User: The target is an M23 peptidase from Arthrobacter, possibly a single domain of it. Where does this 70-residue minibinder sit on it?

Target: MKAYVMLALLLFTTAAARSAAPAPSAVRTLPAVSAAVPAPAAWSWPLAPRPAVLRPFDPPPQPWLSGHRGVDLRAASDGGPVTAPESGTVSFVGVVVDRPVITIDHGNGLRSSFEPVRSPLKKGVYVAKGAVVGTLVAGHCGRSPCVHWGVRRGEEYLNPLSFILDLRPSVLLPLKGSGEPGG

Starting binder: MSEKQRKMLNELLKELERLAKENPKEPEKIYYGIMSVVKKWFKYGDMSMKEFKKVKKKLEKIKKEYKKNM

Reply: It lies across strands bearing the target's F92, R111 and R152, and loops bearing W64, R69 and E155. Every structure and binding outcome here comes from prediction, not measurement.

User: What does V37L do to the binder?

Reply: V37, in helix 2, rests against the target's P63 and W64. The change is predicted to be tolerated, with no gain, so the start remains the running best. Leucine keeps only the P63 contact.

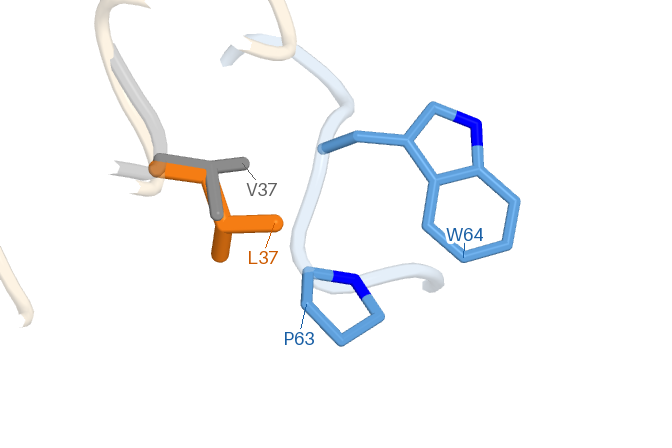
V37L beside the target's P63 and W64, with the old side chain gray, the new one orange and target residues blue. In every panel, a dashed line is a polar contact in that particular model; the text goes by what most predictions agree on, which may be fewer bonds.

User: And I30L?

Reply: I30, also in helix 2, has no steady contact with the target. This design is predicted to bind far more tightly and becomes the running best. Leucine only grazes the target's W64, but the binder's K40 and K56 now meet the target's Y157 and V97, respectively. The binder may settle differently, though these contacts hardly explain so large a gain.

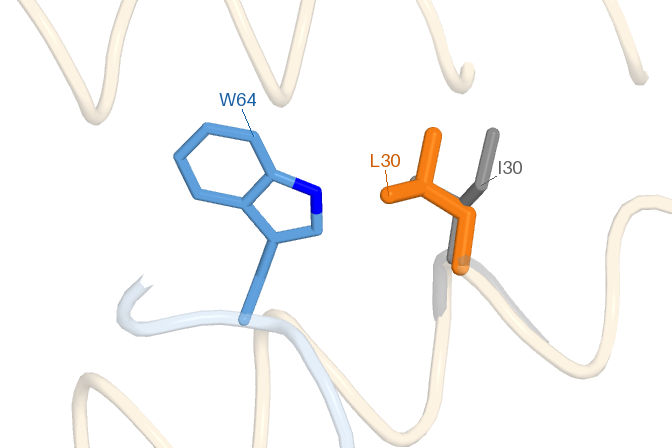
I30L near the target's W64, with the old binder laid onto the new pose.

User: What about Y44Q?

Reply: Y44 lies against the target's R111, S113, R152 and Y157 and hydrogen-bonds to the G150 backbone. The change is predicted to be severely damaging and is dropped. The variant cannot be placed reliably, perhaps because glutamine lacks the broad ring that anchors this end of helix 2.

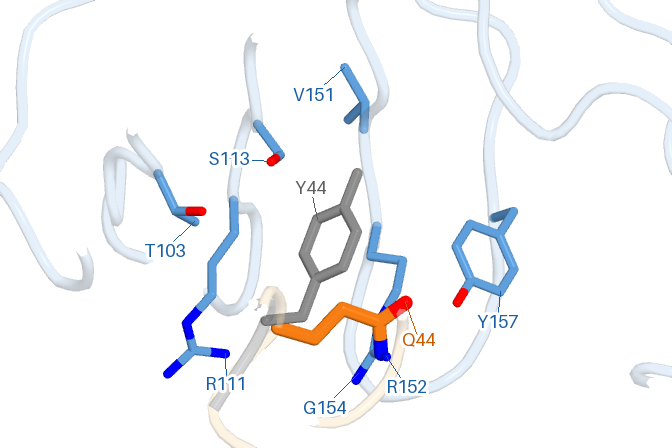
Y44Q laid onto the earlier pose, among target residues including R111, S113, R152 and Y157.

User: How does K40D fare?

Reply: K40 touches the target's Y157 and R69, placing two positive charges close together. Aspartate is predicted to stabilize the complex and joins L30 in the running best. It forms a salt bridge with R69 and a hydrogen bond to Y157, while the binder's S36 gains a hydrogen bond to R69. Relief of charge repulsion probably contributes.

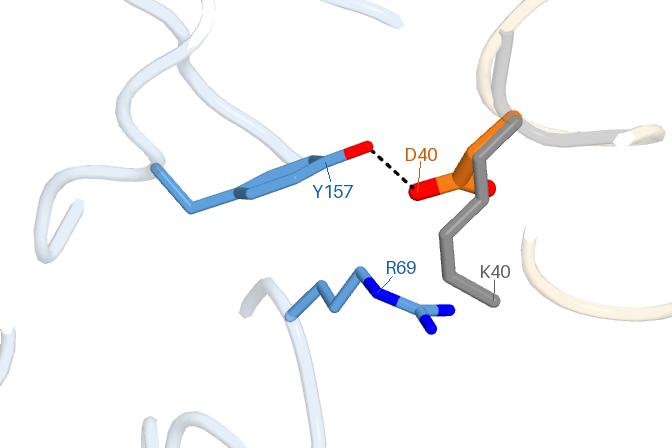
K40D with the target's R69 and Y157.

User: What happens with F42V?

Reply: F42, in helix 2, covers the target's hydrophobic F92 and V96. The design comes out about level in the prediction, so F42 stays. Valine reaches only F92, suggesting that this position's V96 contact adds little.

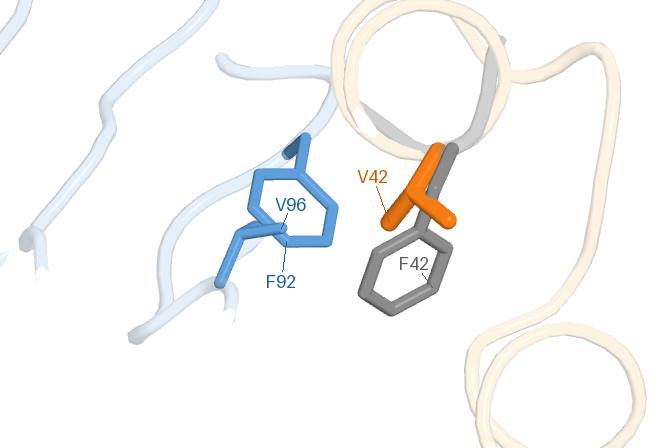
F42V beside the target's F92 and V96.

User: And M8Y?

Reply: M8, in helix 1, nestles against the target's P63 and W64. This design is predicted to bind more weakly, so methionine stays. Tyrosine touches the same pair, while a hydrogen bond to the target's E155 passes from the binder's S2 to Q5. The contacts do not clearly explain the loss.

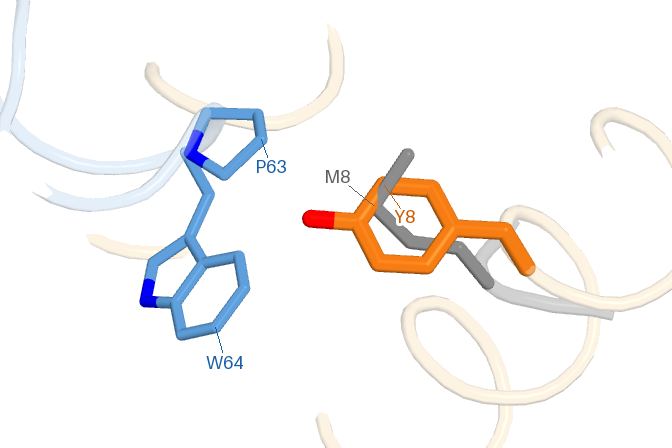
M8Y against the target's P63 and W64.

User: What about Q5I, Y44F and D46A together?

Reply: Q5 leans on the target's E155, Y44 hydrogen-bonds to its G150 and R111, and D46 forms a salt bridge with its R152. The combination comes out behind in the prediction and is set aside. I5 scarcely reaches E155, F44 stays packed without either hydrogen bond, and A46 loses the bridge. The binder's D40 also loses its bridge to R69, and V37 its W64 contact. Lost charge pairing may matter, but no single change can be blamed.

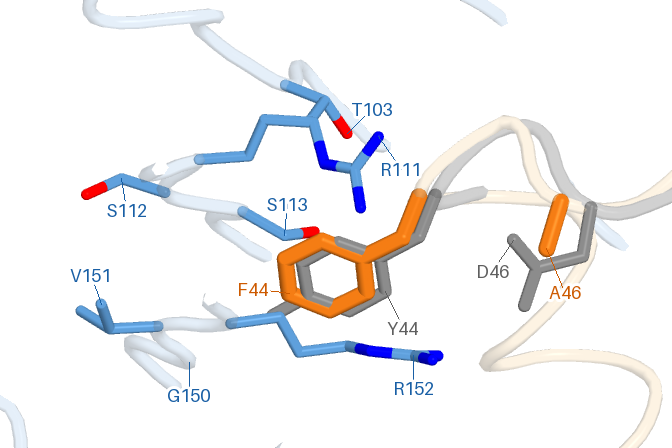
Y44F and D46A among target residues including R111, G150 and R152.

User: And E11F, S36M and Y44G?

Reply: E11 has no lasting target contact, S36 hydrogen-bonds to the target's R69, and Y44 sits among its T103, R111, S113 and R152. The set is predicted to destabilize the complex greatly and is not kept. F11 finds no partner, M36 touches R69 without the hydrogen bond, and G44 merely brushes R111 and R152. Losing the ring is a plausible cause, given Y44Q, though it is not isolated here.

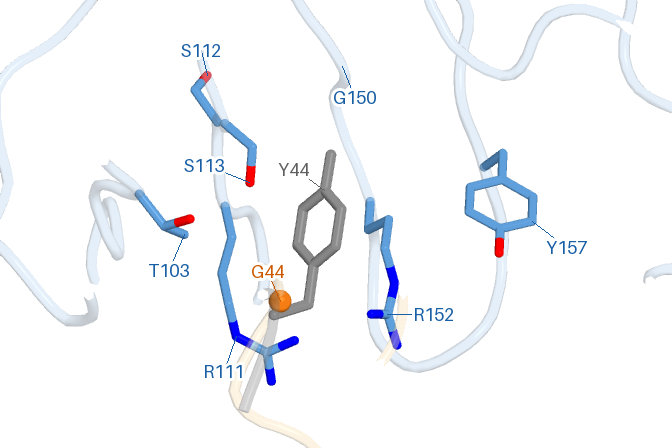
Y44G with target residues including T103, R111, S113 and R152.

User: What does Y44F do alone?

Reply: Tyrosine offers that same patch its ring, plus a hydroxyl for the target's G150 backbone. Phenylalanine is predicted to bind about as tightly, leaving the running best unchanged. It keeps the packing and the backbone hydrogen bond to R111 but loses the G150 bond, so the ring seems to matter more than the hydroxyl.

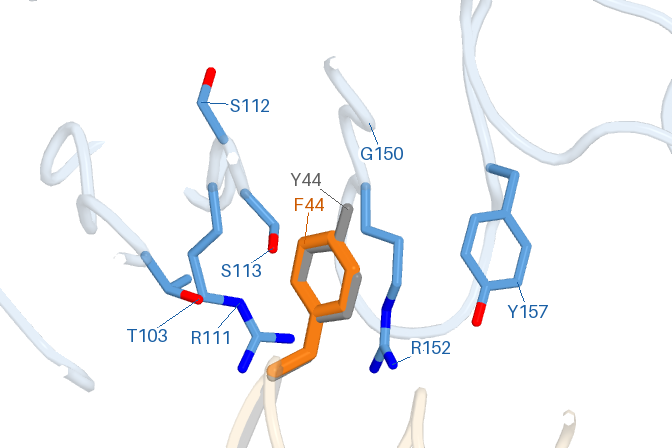
Y44F amid target residues including R111, S113, G150 and R152.

User: How about P27A, D40Q and G45D?

Reply: P27 makes no steady target contact, D40 pairs with the target's R69 and Y157, and G45, in a loop, skims its R111. The trio is predicted to be advantageous, and all three enter the running best. D45 gains a salt bridge with R111 and a hydrogen bond to the target's S91. Q40 gives up its bridge but touches R69 and still hydrogen-bonds to Y157, while A27 has no partner. The new loop contacts may drive the gain, but the credit cannot be divided.

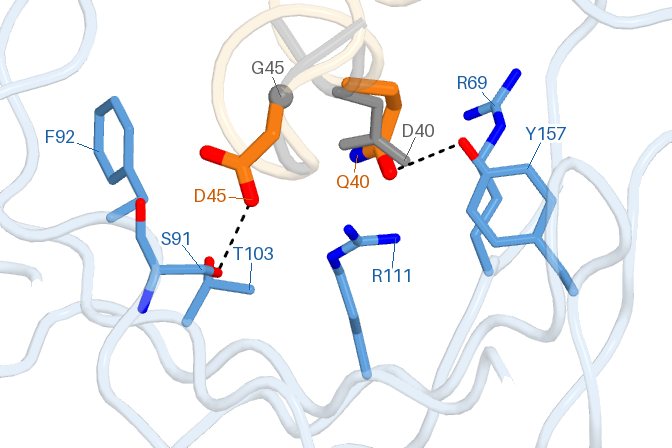
D40Q and G45D with target residues including R69, S91, R111 and Y157.

User: What happens with G33F?

Reply: G33, in helix 2, lightly touches the target's W64. The design comes out far behind in the prediction, so glycine stays. No dependable bound arrangement emerges; a bulky ring probably has no room where the helix approaches W64.

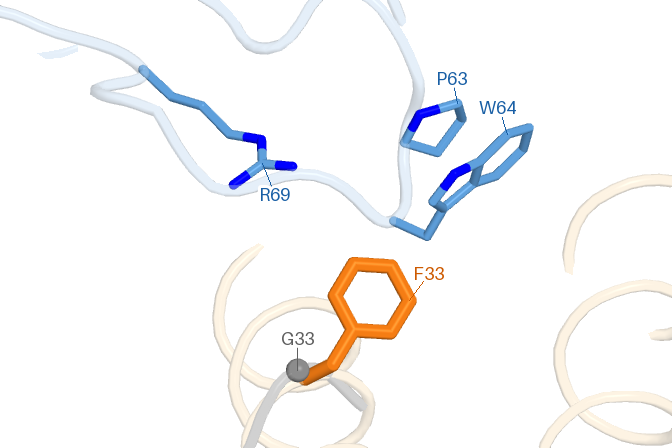
G33F near the target's P63, W64 and R69.

User: And D46P?

Reply: D46, in the loop after helix 2, pairs with the target's R152. Proline is predicted to be highly damaging and is rejected. It only grazes the target's S91, and although the binder's D45 takes up a bridge to R152, Y44 loses contact with the target's Y157. Proline likely costs both a well-placed charge and the loop's preferred shape.

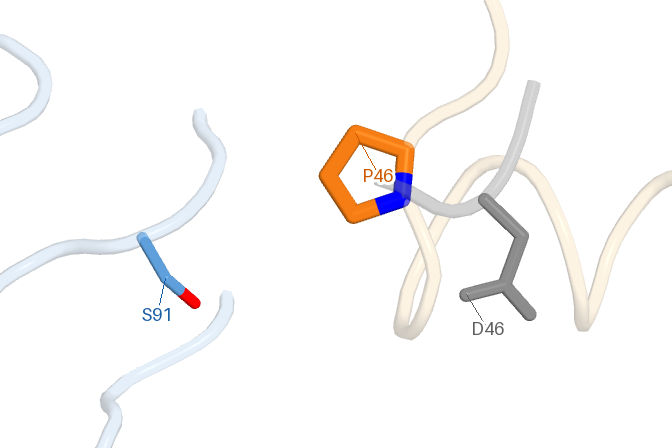
D46P near the target's S91, with the old binder laid onto the new pose.

User: What about M8Y, L12I and G33L?

Reply: All three original residues touch the target's W64, G33 only faintly, and M8 also meets its P63. This design is predicted to bind far more weakly and is discarded. Y8 and I12 contact W64, and L33 presses on W64 and the target's S66, but the binder's L30 loses W64 and V37 loses P63. Crowding at position 33 would fit G33F, although M8Y is also unfavorable alone.

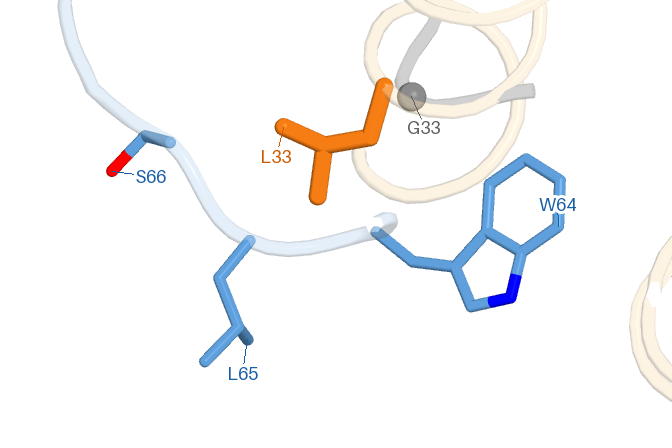
G33L beside the target's W64, L65 and S66.

User: How does Q5V fare?

Reply: Q5, in helix 1, lies against the target's E155. Valine is predicted to destabilize the complex, so glutamine stays. V5 has no steady contact, and the binder's S2 loses its hydrogen bond to E155, though K4 gains a salt bridge there. As with isoleucine, a branched nonpolar side chain seems poorly suited to reaching this acidic residue.

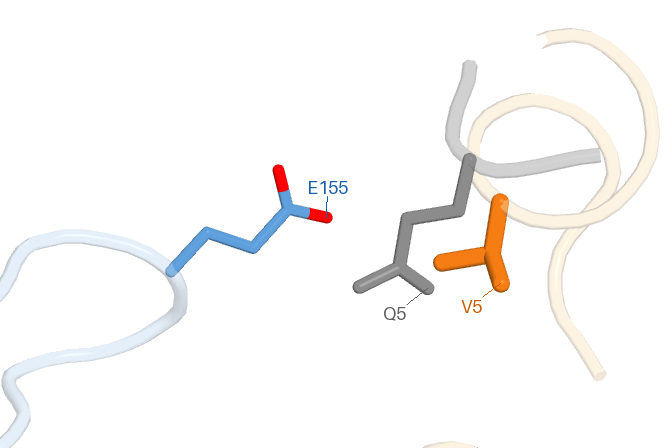
Q5V with the target's E155.

User: And F42V on the current running best?

Reply: F42 still rests on the target's F92 and V96. The change is again predicted to be tolerated without benefit, and is not carried forward. Valine keeps F92, which the binder's M49 now also touches, perhaps compensating for the smaller side chain.

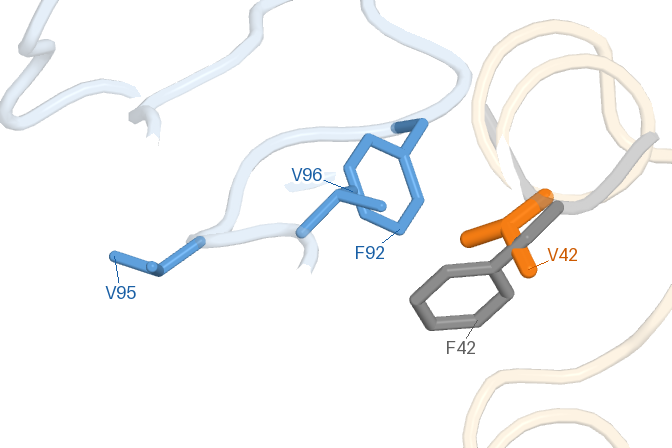
F42V near the target's F92, V95 and V96.

User: Which design is best overall?

Reply: The one carrying P27A, I30L, K40Q and G45D relative to the start. It is predicted to bind far more tightly than the starting binder, with a confidently modelled interface.

Its sequence: MSEKQRKMLNELLKELERLAKENPKEAEKLYYGIMSVVKQWFKYDDMSMKEFKKVKKKLEKIKKEYKKNM

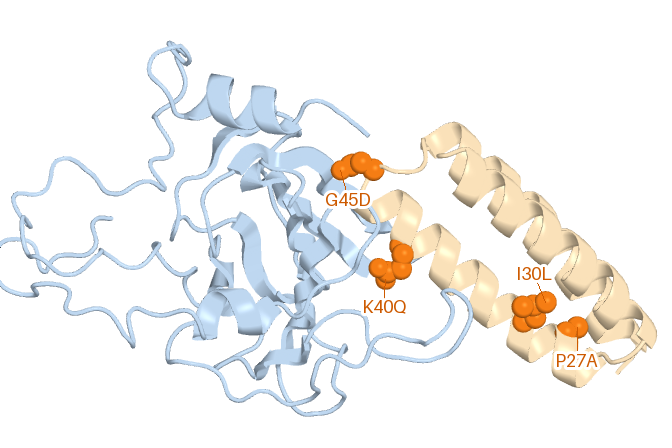
The whole final complex, with the target pale blue, the binder pale orange and side chains that differ from the start as orange spheres.

User: So what does this target want from a binder?

Reply: The predictions favor an aromatic ring at binder position 44, either tyrosine or phenylalanine, followed by aspartates at 45 and 46 facing the target's R111 and R152. At 40, they favor aspartate or glutamine over lysine beside the target's R69, and at 5, glutamine against its E155. Around the target's P63 and W64, they favor methionine at 8, leucine at 30 and glycine at 33. Positions 37 and 42 accept the other hydrophobic residues tried. The binder's K43 also forms a salt bridge with the target's E115, though no design tests it.

The predictions argue against bulk at 33, losing the ring at 44, proline at 46, tyrosine at 8 and valine at 5.